# Mutating a nanobody against a DUF1553 domain

The target is a DUF1553 domain-containing protein from an Acidobacteriota bacterium.

Target sequence: MQALNLLNDPVFFEAAQGLAMRILSEKKGGTADRIRYGFELCTSRPPDSDEIQRLTLYFNRQRDSLKSEPNAVPAMFPNRIDGTDPVDAAAWTGVSSVLLNLDEFITRE

Starting nanobody, numbered sequentially along the chain: QVQLQESGGGLVQAGGSLRLSCAASEHISSRDDPGWFRQAPGKEREFVAAIIWAADLIYYADSVKGRFTISRDNAKRTQYLQMSSLKPEDTAVYYCAARSPGGYFSGRRRLSYWGQGTQVTVSS

Co-folded model of the target and the binder:
Amino acid sequence: MQALNLLNDPVFFEAAQGLAMRILSEKKGGTADRIRYGFELCTSRPPDSDEIQRLTLYFNRQRDSLKSEPNAVPAMFPNRIDGTDPVDAAAWTGVSSVLLNLDEFITRE
Amino acid sequence: QVQLQESGGGLVQAGGSLRLSCAASEHISSRDDPGWFRQAPGKEREFVAAIIWAADLIYYADSVKGRFTISRDNAKRTQYLQMSSLKPEDTAVYYCAARSPGGYFSGRRRLSYWGQGTQVTVSS
């Protein structure tokens, strides 16, 4: 599990936490709706179906890993959001770190 | 510090194939997401292919889709770029690159580790 590797880059880690907070507070709906929202924020295009599927799979893997390591949850996302499972919020930090890295590879011309 | 070394370039006829390798001096983590870039004489460096390791996302530039395949071997600390159906416009110096910790600017991490490059020349 790579969740704590983000702690070696605190500026990037704080940006991932901020994006996760934004997605969770601004977009209601299921995982796919939130992936689409965060993806468009970072890349200025909608994700295709394969991108949604792979990012959803990654989100679920992050959730499963965080359930098995509950001390990692507050390290990944120390804030509380009413109505949101803390494990889910921490998993969104992981997804957000992936989204922030996409721009140099997939920015459309 | 991570050092990247490309190999496998050379002269090849149009329609031919080459396999480039990028070896790293130490293990590159998933957050370092290495990729391939190229630069033709007088042109800006451009993206070719990358693997986003964490989510198993693979991206190609439109100009190489269907012809190039990126892969990696973590045990050997090596990435590969298999190039097929090569065209004269693929002629360039090919670089592999990786993100560094702390290279974040304007909401994205910068690619700070670059190899020396390997020349690929495709003759008609």

All structures and binding effects described here were computed, not measured.

## 1. D33Y/L57W

In the binder, D33 of CDR1 grazed target N101 and F105, while L57 of CDR2 lay against target E51, R54 and L55. Predicted binding after D33Y/L57W was far worse than that of the starting sequence, which remained the parent. No reliable pose emerged. Either aromatic ring may have been too bulky for its site.

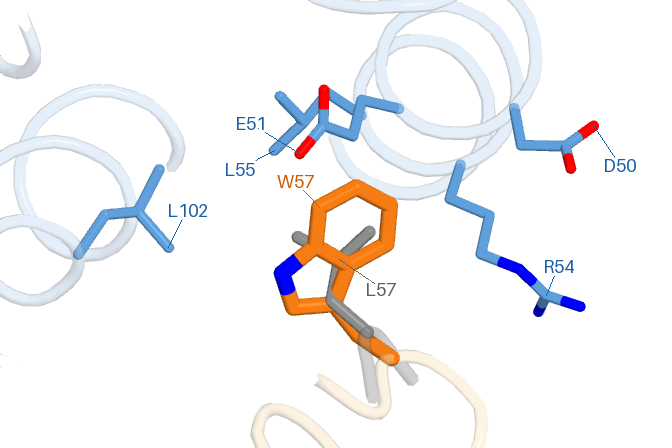
L57W overlaid on the parent pose near target E51, R54 and L55, with the old side chain gray, the new one orange and target residues blue. Dashes in these pictures mark polar contacts in a single prediction; a bond that most other predictions lack is treated as absent in the text.

## 2. A97K

A97, at the base of CDR3, had no stable contact with the target. A97K rendered the binder far more potent in predicted binding, and this candidate became the parent sequence.

K97 lay against target F105 and hydrogen-bonded to the backbone of F105 and R108. Lysine probably suited the site because its long chain could follow the ring and deliver an amine to carbonyls at the end of a helix. The pose shifted, and binder D33 gained a hydrogen bond to target N101 while binder Y59 lost one to target E51.

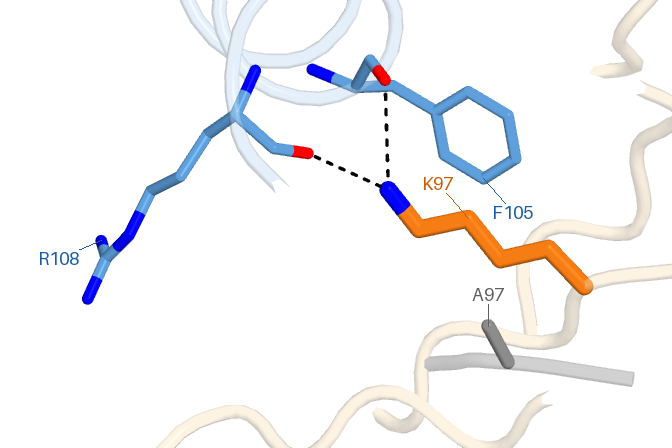
A97K beside target F105 and R108.

## 3. G107R/R109E

In CDR3, G107 made no lasting contact, and R109 sat near the like charge of target R108. The model indicated severely impaired binding for G107R/R109E, so the parent was kept. R107 found no partner, E109 only brushed target N8, and the binder moved. Relieving an apparent repulsion was not enough, though either mutation could have caused the loss.

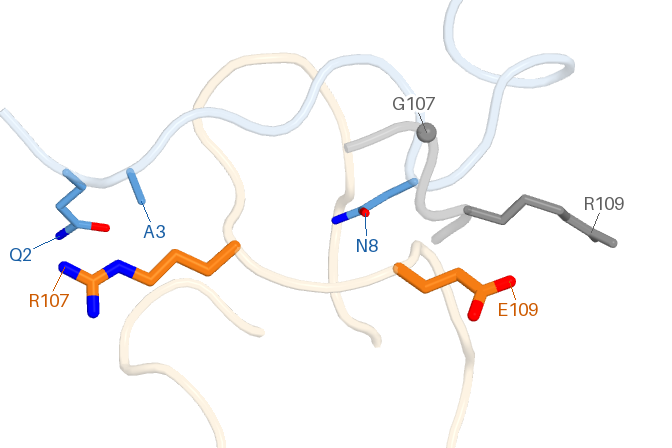
G107R/R109E near target Q2, A3 and N8, with the parent overlaid on the new pose.

## 4. A54R/Y104R

A54 of CDR2 rested on target Y58, its backbone hydrogen-bonded to target R61; Y104 of CDR3 had no steady partner. I read A54R/Y104R as a large predicted loss for binding, and it was not retained.

The arginine at binder position 54 met target Y58 and V98 and hydrogen-bonded to S97. Binder R104 formed a salt bridge with target D103 and a hydrogen bond to the C42 backbone. However, the pose changed and binder D33 lost target N101 and F105, so the new contacts may have come at the expense of better ones.

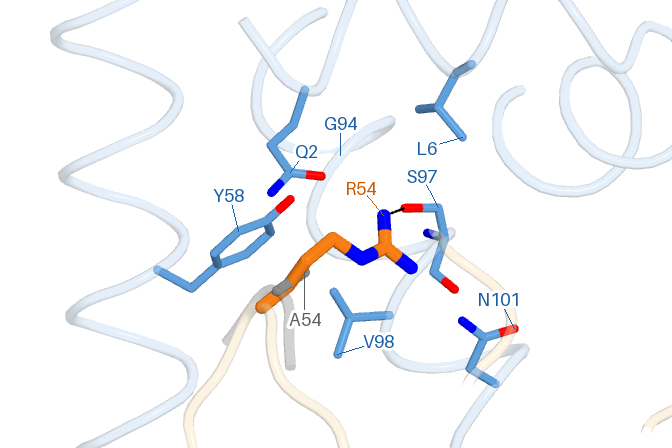
A54R among target Y58, S97 and V98.

## 5. D33V

Binder D33 now hydrogen-bonded to target N101 and touched F105. Set against the parent sequence, the D33V variant was predicted to bind much more weakly and was dropped. Valine still touched both residues, but its side chain cannot hydrogen-bond. That may explain why the binder shifted and its framework residue F47 came away from target F105 and I106.

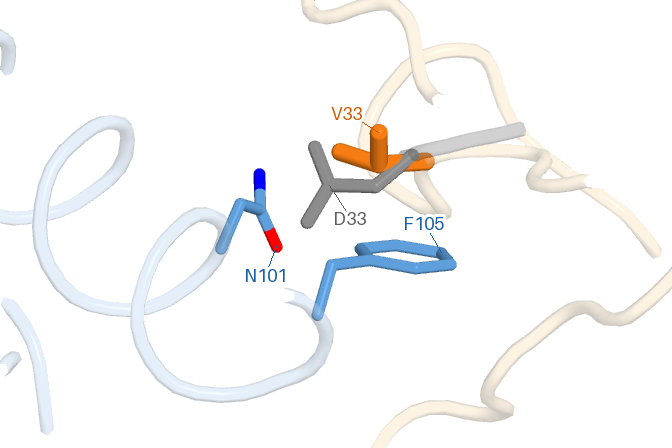
D33V beside target N101 and F105, with the parent overlaid on the new pose.

## 6. A55D/G103R

A55 of CDR2 sat against target Y58 and V98, while G103 of CDR3 held no stable contact. Computed binding after A55D/G103R fell far below the parent's, and neither mutation was kept. The complex could not be modelled with confidence. Burying a carboxylate against nonpolar side chains is a plausible cause, as is losing the glycine's flexibility.

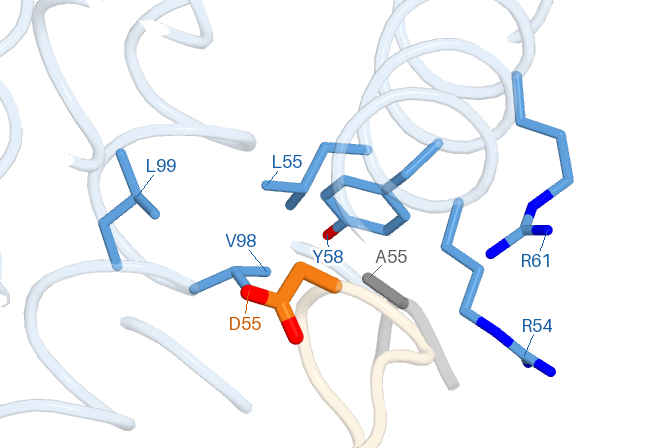
A55D overlaid on the parent pose near target Y58 and V98.

## 7. A54V/Y59R

Binder A54 contacted target Y58 and R61, and Y59, also in CDR2, nestled among target F39, T43, R45, L102 and I106. A54V/Y59R left the binder far less potent in the prediction, so the parent stood. There was no trustworthy pose. Arginine may have fitted poorly in a largely hydrophobic pocket bordered by another arginine, but valine could also have crowded position 54.

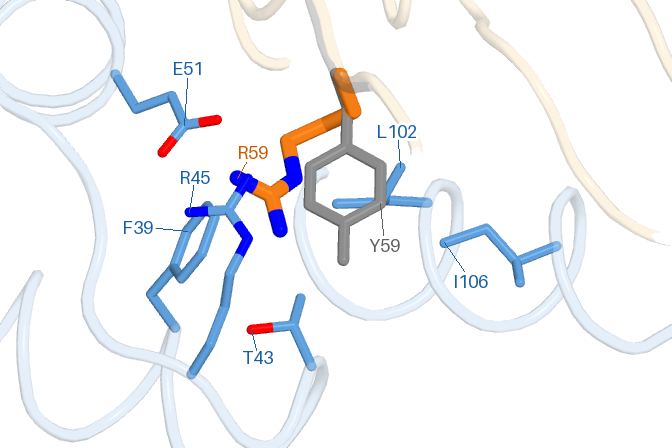
Y59R overlaid on the parent pose among target F39, T43, R45, L102 and I106.

## 8. R110S

R110 of CDR3 hydrogen-bonded to target N101 and formed a salt bridge with target E104. For R110S the model returned greatly impaired binding, and the candidate was set aside. In a shifted pose, S110 touched target D9 and hydrogen-bonded to it through the backbone. Serine presumably lacked both the reach and the charge to replace arginine on this acidic surface.

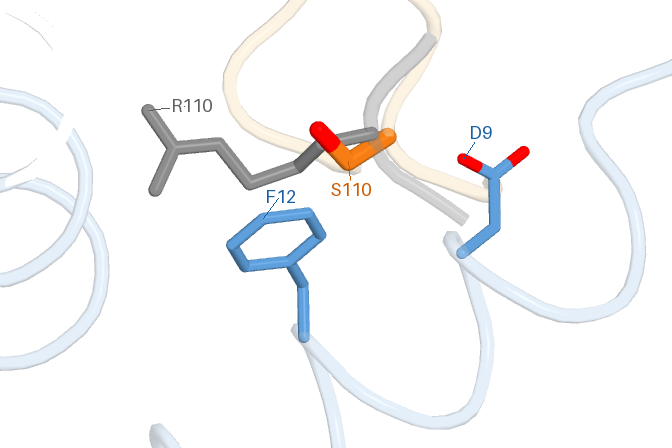
R110S near target D9 and F12, with the parent overlaid on the new pose.

## 9. G35N/A50Y

G35 of CDR1 lightly touched target F105, and A50 of CDR2 lay against the same ring. As I see it, G35N/A50Y was a heavy loss for predicted binding, and the parent stayed. No dependable pose was found. These two small residues probably left room for F105, which either larger side chain could have taken away.

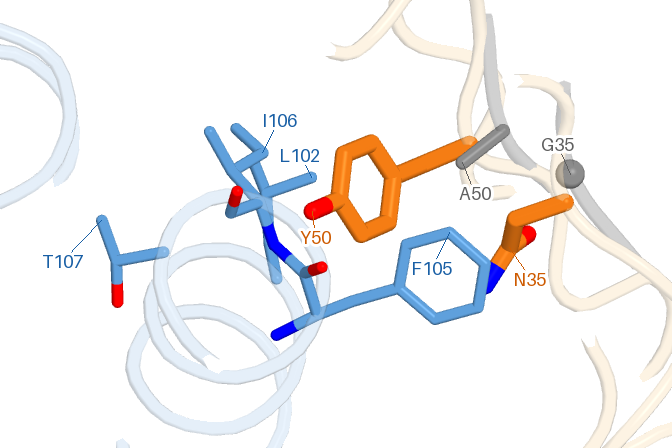
G35N/A50Y overlaid on the parent pose near target L102, F105 and I106.

## 10. Y104R/G107R

Neither Y104 nor G107 of CDR3 had a steady target contact. Compared with the parent, the Y104R/G107R variant was predicted to bind more tightly, and it became the new parent sequence.

Neither arginine made a stable contact of its own, but binder R109 gained a salt bridge with target D9. Added positive charge or an altered loop shape may have favored the acidic patch. Both mutations had appeared in weaker candidates, so their effect probably depended on the accompanying changes.

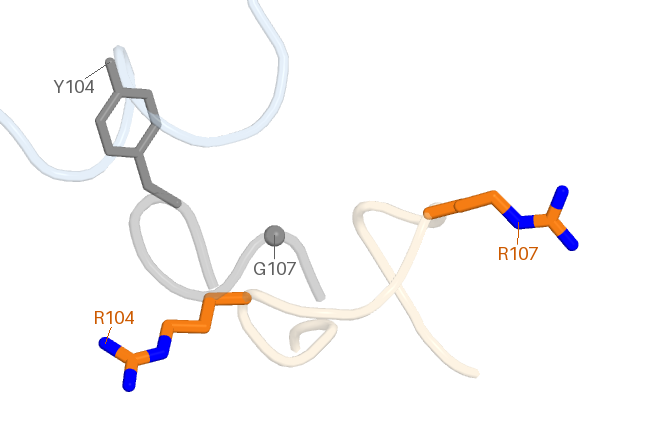
Y104R/G107R with the parent overlaid on the new pose and no target residue close enough to draw.

## 11. R109E

Binder R109 now touched target D9 and F12, formed salt bridges with D9 and E104, and hydrogen-bonded to N101. Predicted binding after R109E was much poorer than the parent's, and the mutation was rejected. E109 held no lasting contact, and the framework salt bridge from binder D62 to target R45 also disappeared. The target's carboxylates likely repelled the glutamate, which may also have contributed to the result of candidate 3.

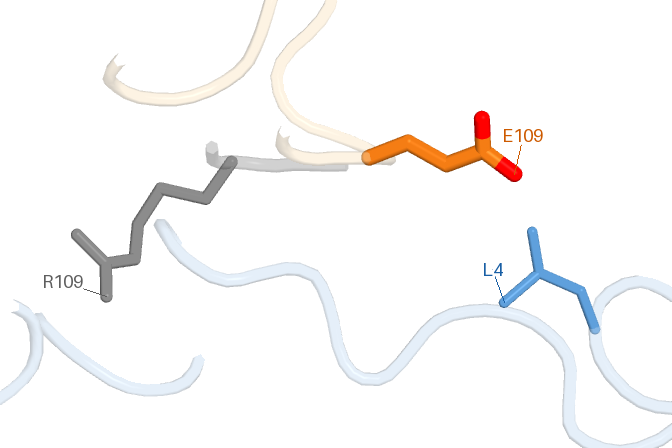
R109E near target L4, with the parent overlaid on the new pose.

## 12. L111Y

L111 of CDR3 had no persistent contact in the parent. L111Y made the binder far less potent in computed binding, so the parent was unchanged. Y111 found no partner either, but the pose moved. Binder R109 lost its salt bridge with target D9, and binder R110 its hydrogen bond to target N101. The effect appeared indirect, perhaps acting through the loop's shape in this particular sequence.

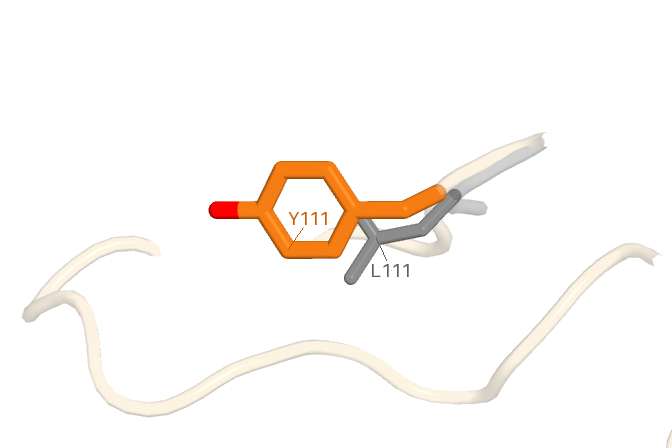
L111Y with the parent overlaid on the new pose and no target residue within drawing range.

## 13. I28T/R109E

I28 of CDR1 made no steady contact, whereas binder R109 engaged target D9, F12, N101 and E104. The model again showed strongly impaired binding, and I28T/R109E was discarded. Neither new residue engaged the target, and binder D56 lost a salt bridge with target R54. R109E alone had been enough for a large loss, and I28T did not rescue it.

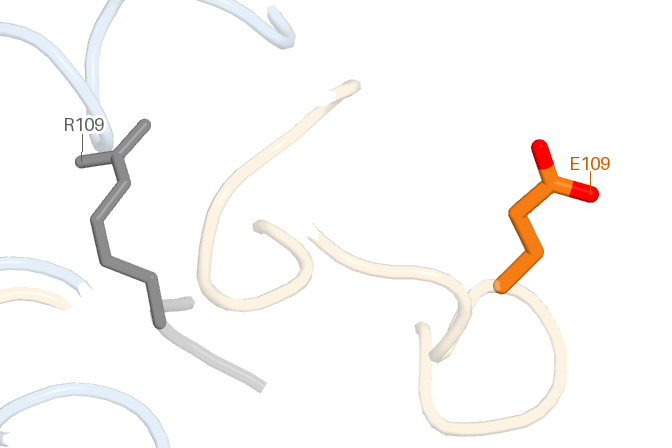
R109E with the parent overlaid on the new pose and no target residue near enough to show.

## 14. L57N

Binder L57 lay against target E51 and L55. I take L57N to be a major predicted loss for binding, and leucine was retained. The candidate had no credible pose. Asparagine is similar in size but polar, so the site probably needed a hydrophobic group. Candidate 1, though confounded by its second mutation, suggested that the group should not be too large.

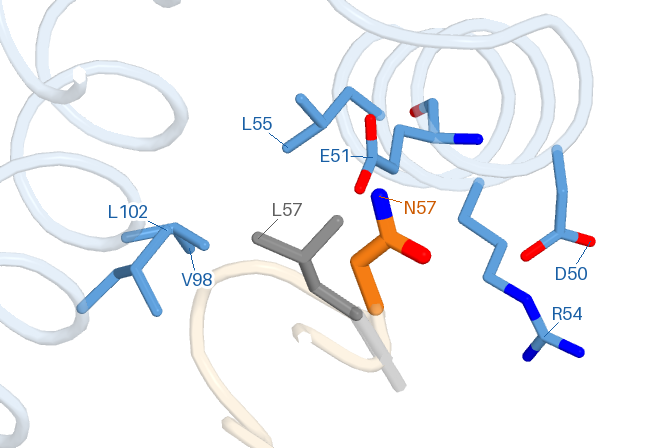
L57N overlaid on the parent pose near target E51, L55 and V98.

## 15. G35I/Y59F

Binder G35 skimmed target F105, and binder Y59 occupied the pocket of target F39, T43, R45, L102 and I106. Against the parent sequence, the G35I/Y59F variant was expected to bind far more weakly and went no further. Its placement was too uncertain to read contacts. Crowding of F105 by isoleucine would agree with candidate 9, but loss of the tyrosine hydroxyl could not be excluded.

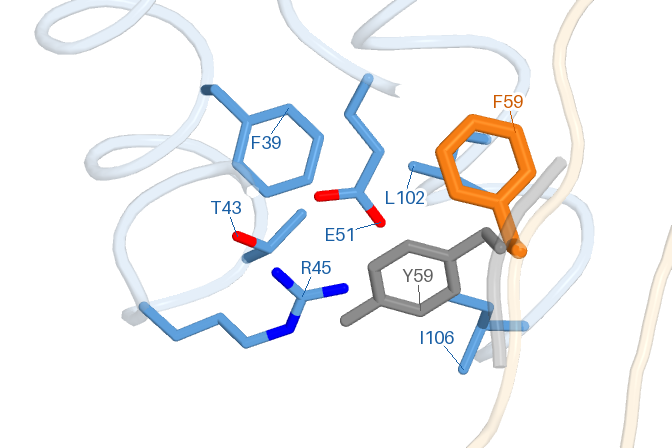
Y59F overlaid on the parent pose among target F39, T43, R45, L102 and I106.

## 16. P34T/L111Y

P34 of CDR1 made only glancing contact with target F105, and binder L111 had no stable partner. Predicted binding after P34T/L111Y was better than the parent's, and both mutations were carried forward.

T34 still only grazed F105, and Y111 remained unengaged. Binder F37 gained contact with target I106 and binder L57 with target V98, while binder R109 lost its salt bridge with target D9. Because L111Y alone had scored much worse in the same parent, P34T made the difference in this pairing. Removing proline may have let the backbone settle, although the contacts did not establish why.

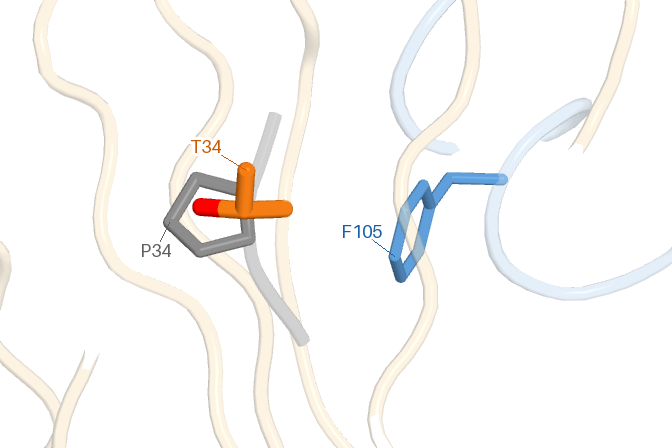
P34T beside target F105.

## 17. K97A/R107G

These mutations restored two starting residues. Binder K97 lay against target F105 and bonded to the backbone of F105 and R108, while binder R107 brushed target N8. K97A/R107G rendered the binder much less potent in the prediction and was not adopted. Neither replacement held a contact, the pose shifted, and binder F37 lost target F105 and I106. Given candidate 2, the missing lysine was the likelier cause.

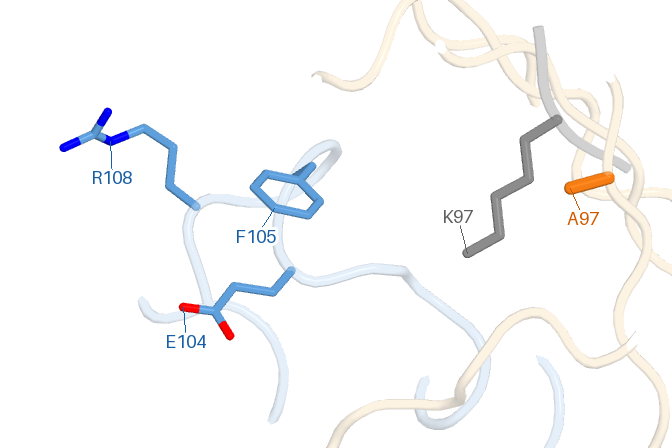
K97A near target E104, F105 and R108.

## 18. Y59R/K97I

Binder Y59 filled the pocket around target L102 and I106, and binder K97 held the target backbone at F105 and R108. The model gave sharply impaired binding for Y59R/K97I, leaving the parent in place. I97 still touched F105 but could not make the hydrogen bonds. In the altered pose, R59 sat outside the pocket, meeting target V11 and forming a salt bridge with E14. Two anchors had probably been lost together.

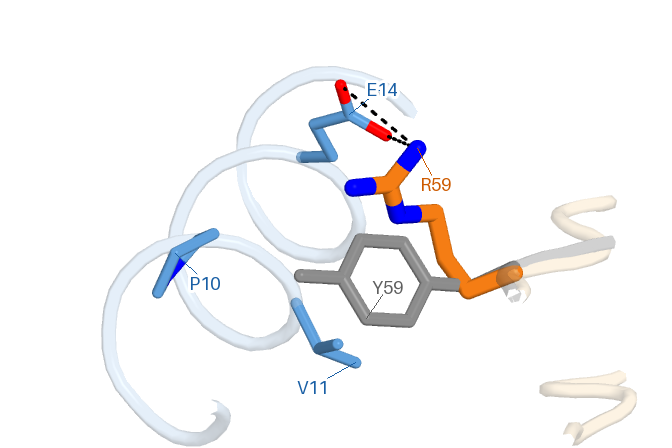
Y59R near target P10, V11 and E14, with the parent overlaid on the new pose.

## What the target wants from a binder

Candidate 16 was the best overall, carrying P34T/A97K/Y104R/G107R/L111Y. It had a confidently modelled interface and far better predicted binding than the start.

Final sequence: QVQLQESGGGLVQAGGSLRLSCAASEHISSRDDTGWFRQAPGKEREFVAAIIWAADLIYYADSVKGRFTISRDNAKRTQYLQMSSLKPEDTAVYYCKARSPGGRFSRRRRYSYWGQGTQVTVSS

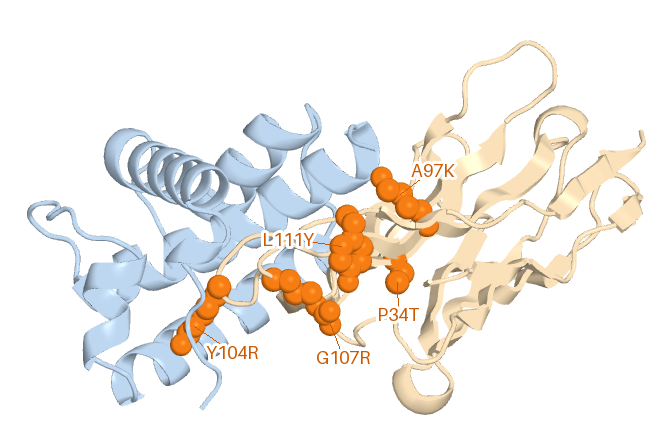
The final complex, with the target pale blue, the binder pale orange and side chains that differ from the start as orange spheres.

The predictions favor a binder built around target F105. Binder F37 and F47 supplied aromatic contacts, D33 and A50 lay against the ring, and lysine at 97 reached the neighboring backbone. Small residues at 35 and 50 appear preferable, though they were changed only in paired mutations.

Along the target helices, the predictions favor hydrophobic CDR2 side chains of fitting size: alanines at 54 and 55 against target Y58, leucine at 57 against L55 and V98, and tyrosine at 59 in the pocket beside L102 and I106. Binder D56 and D62 complemented target R54 and R45.

Around target D9 and E104, they favor a positively charged CDR3. In the final model, binder R110 formed salt bridges with both, R99 paired with E104, and R104 had come to reach target E69. The predictions argue against glutamate at binder 109, serine at 110, valine at 33, asparagine at 57, and tyrosine at 111 without threonine at 34.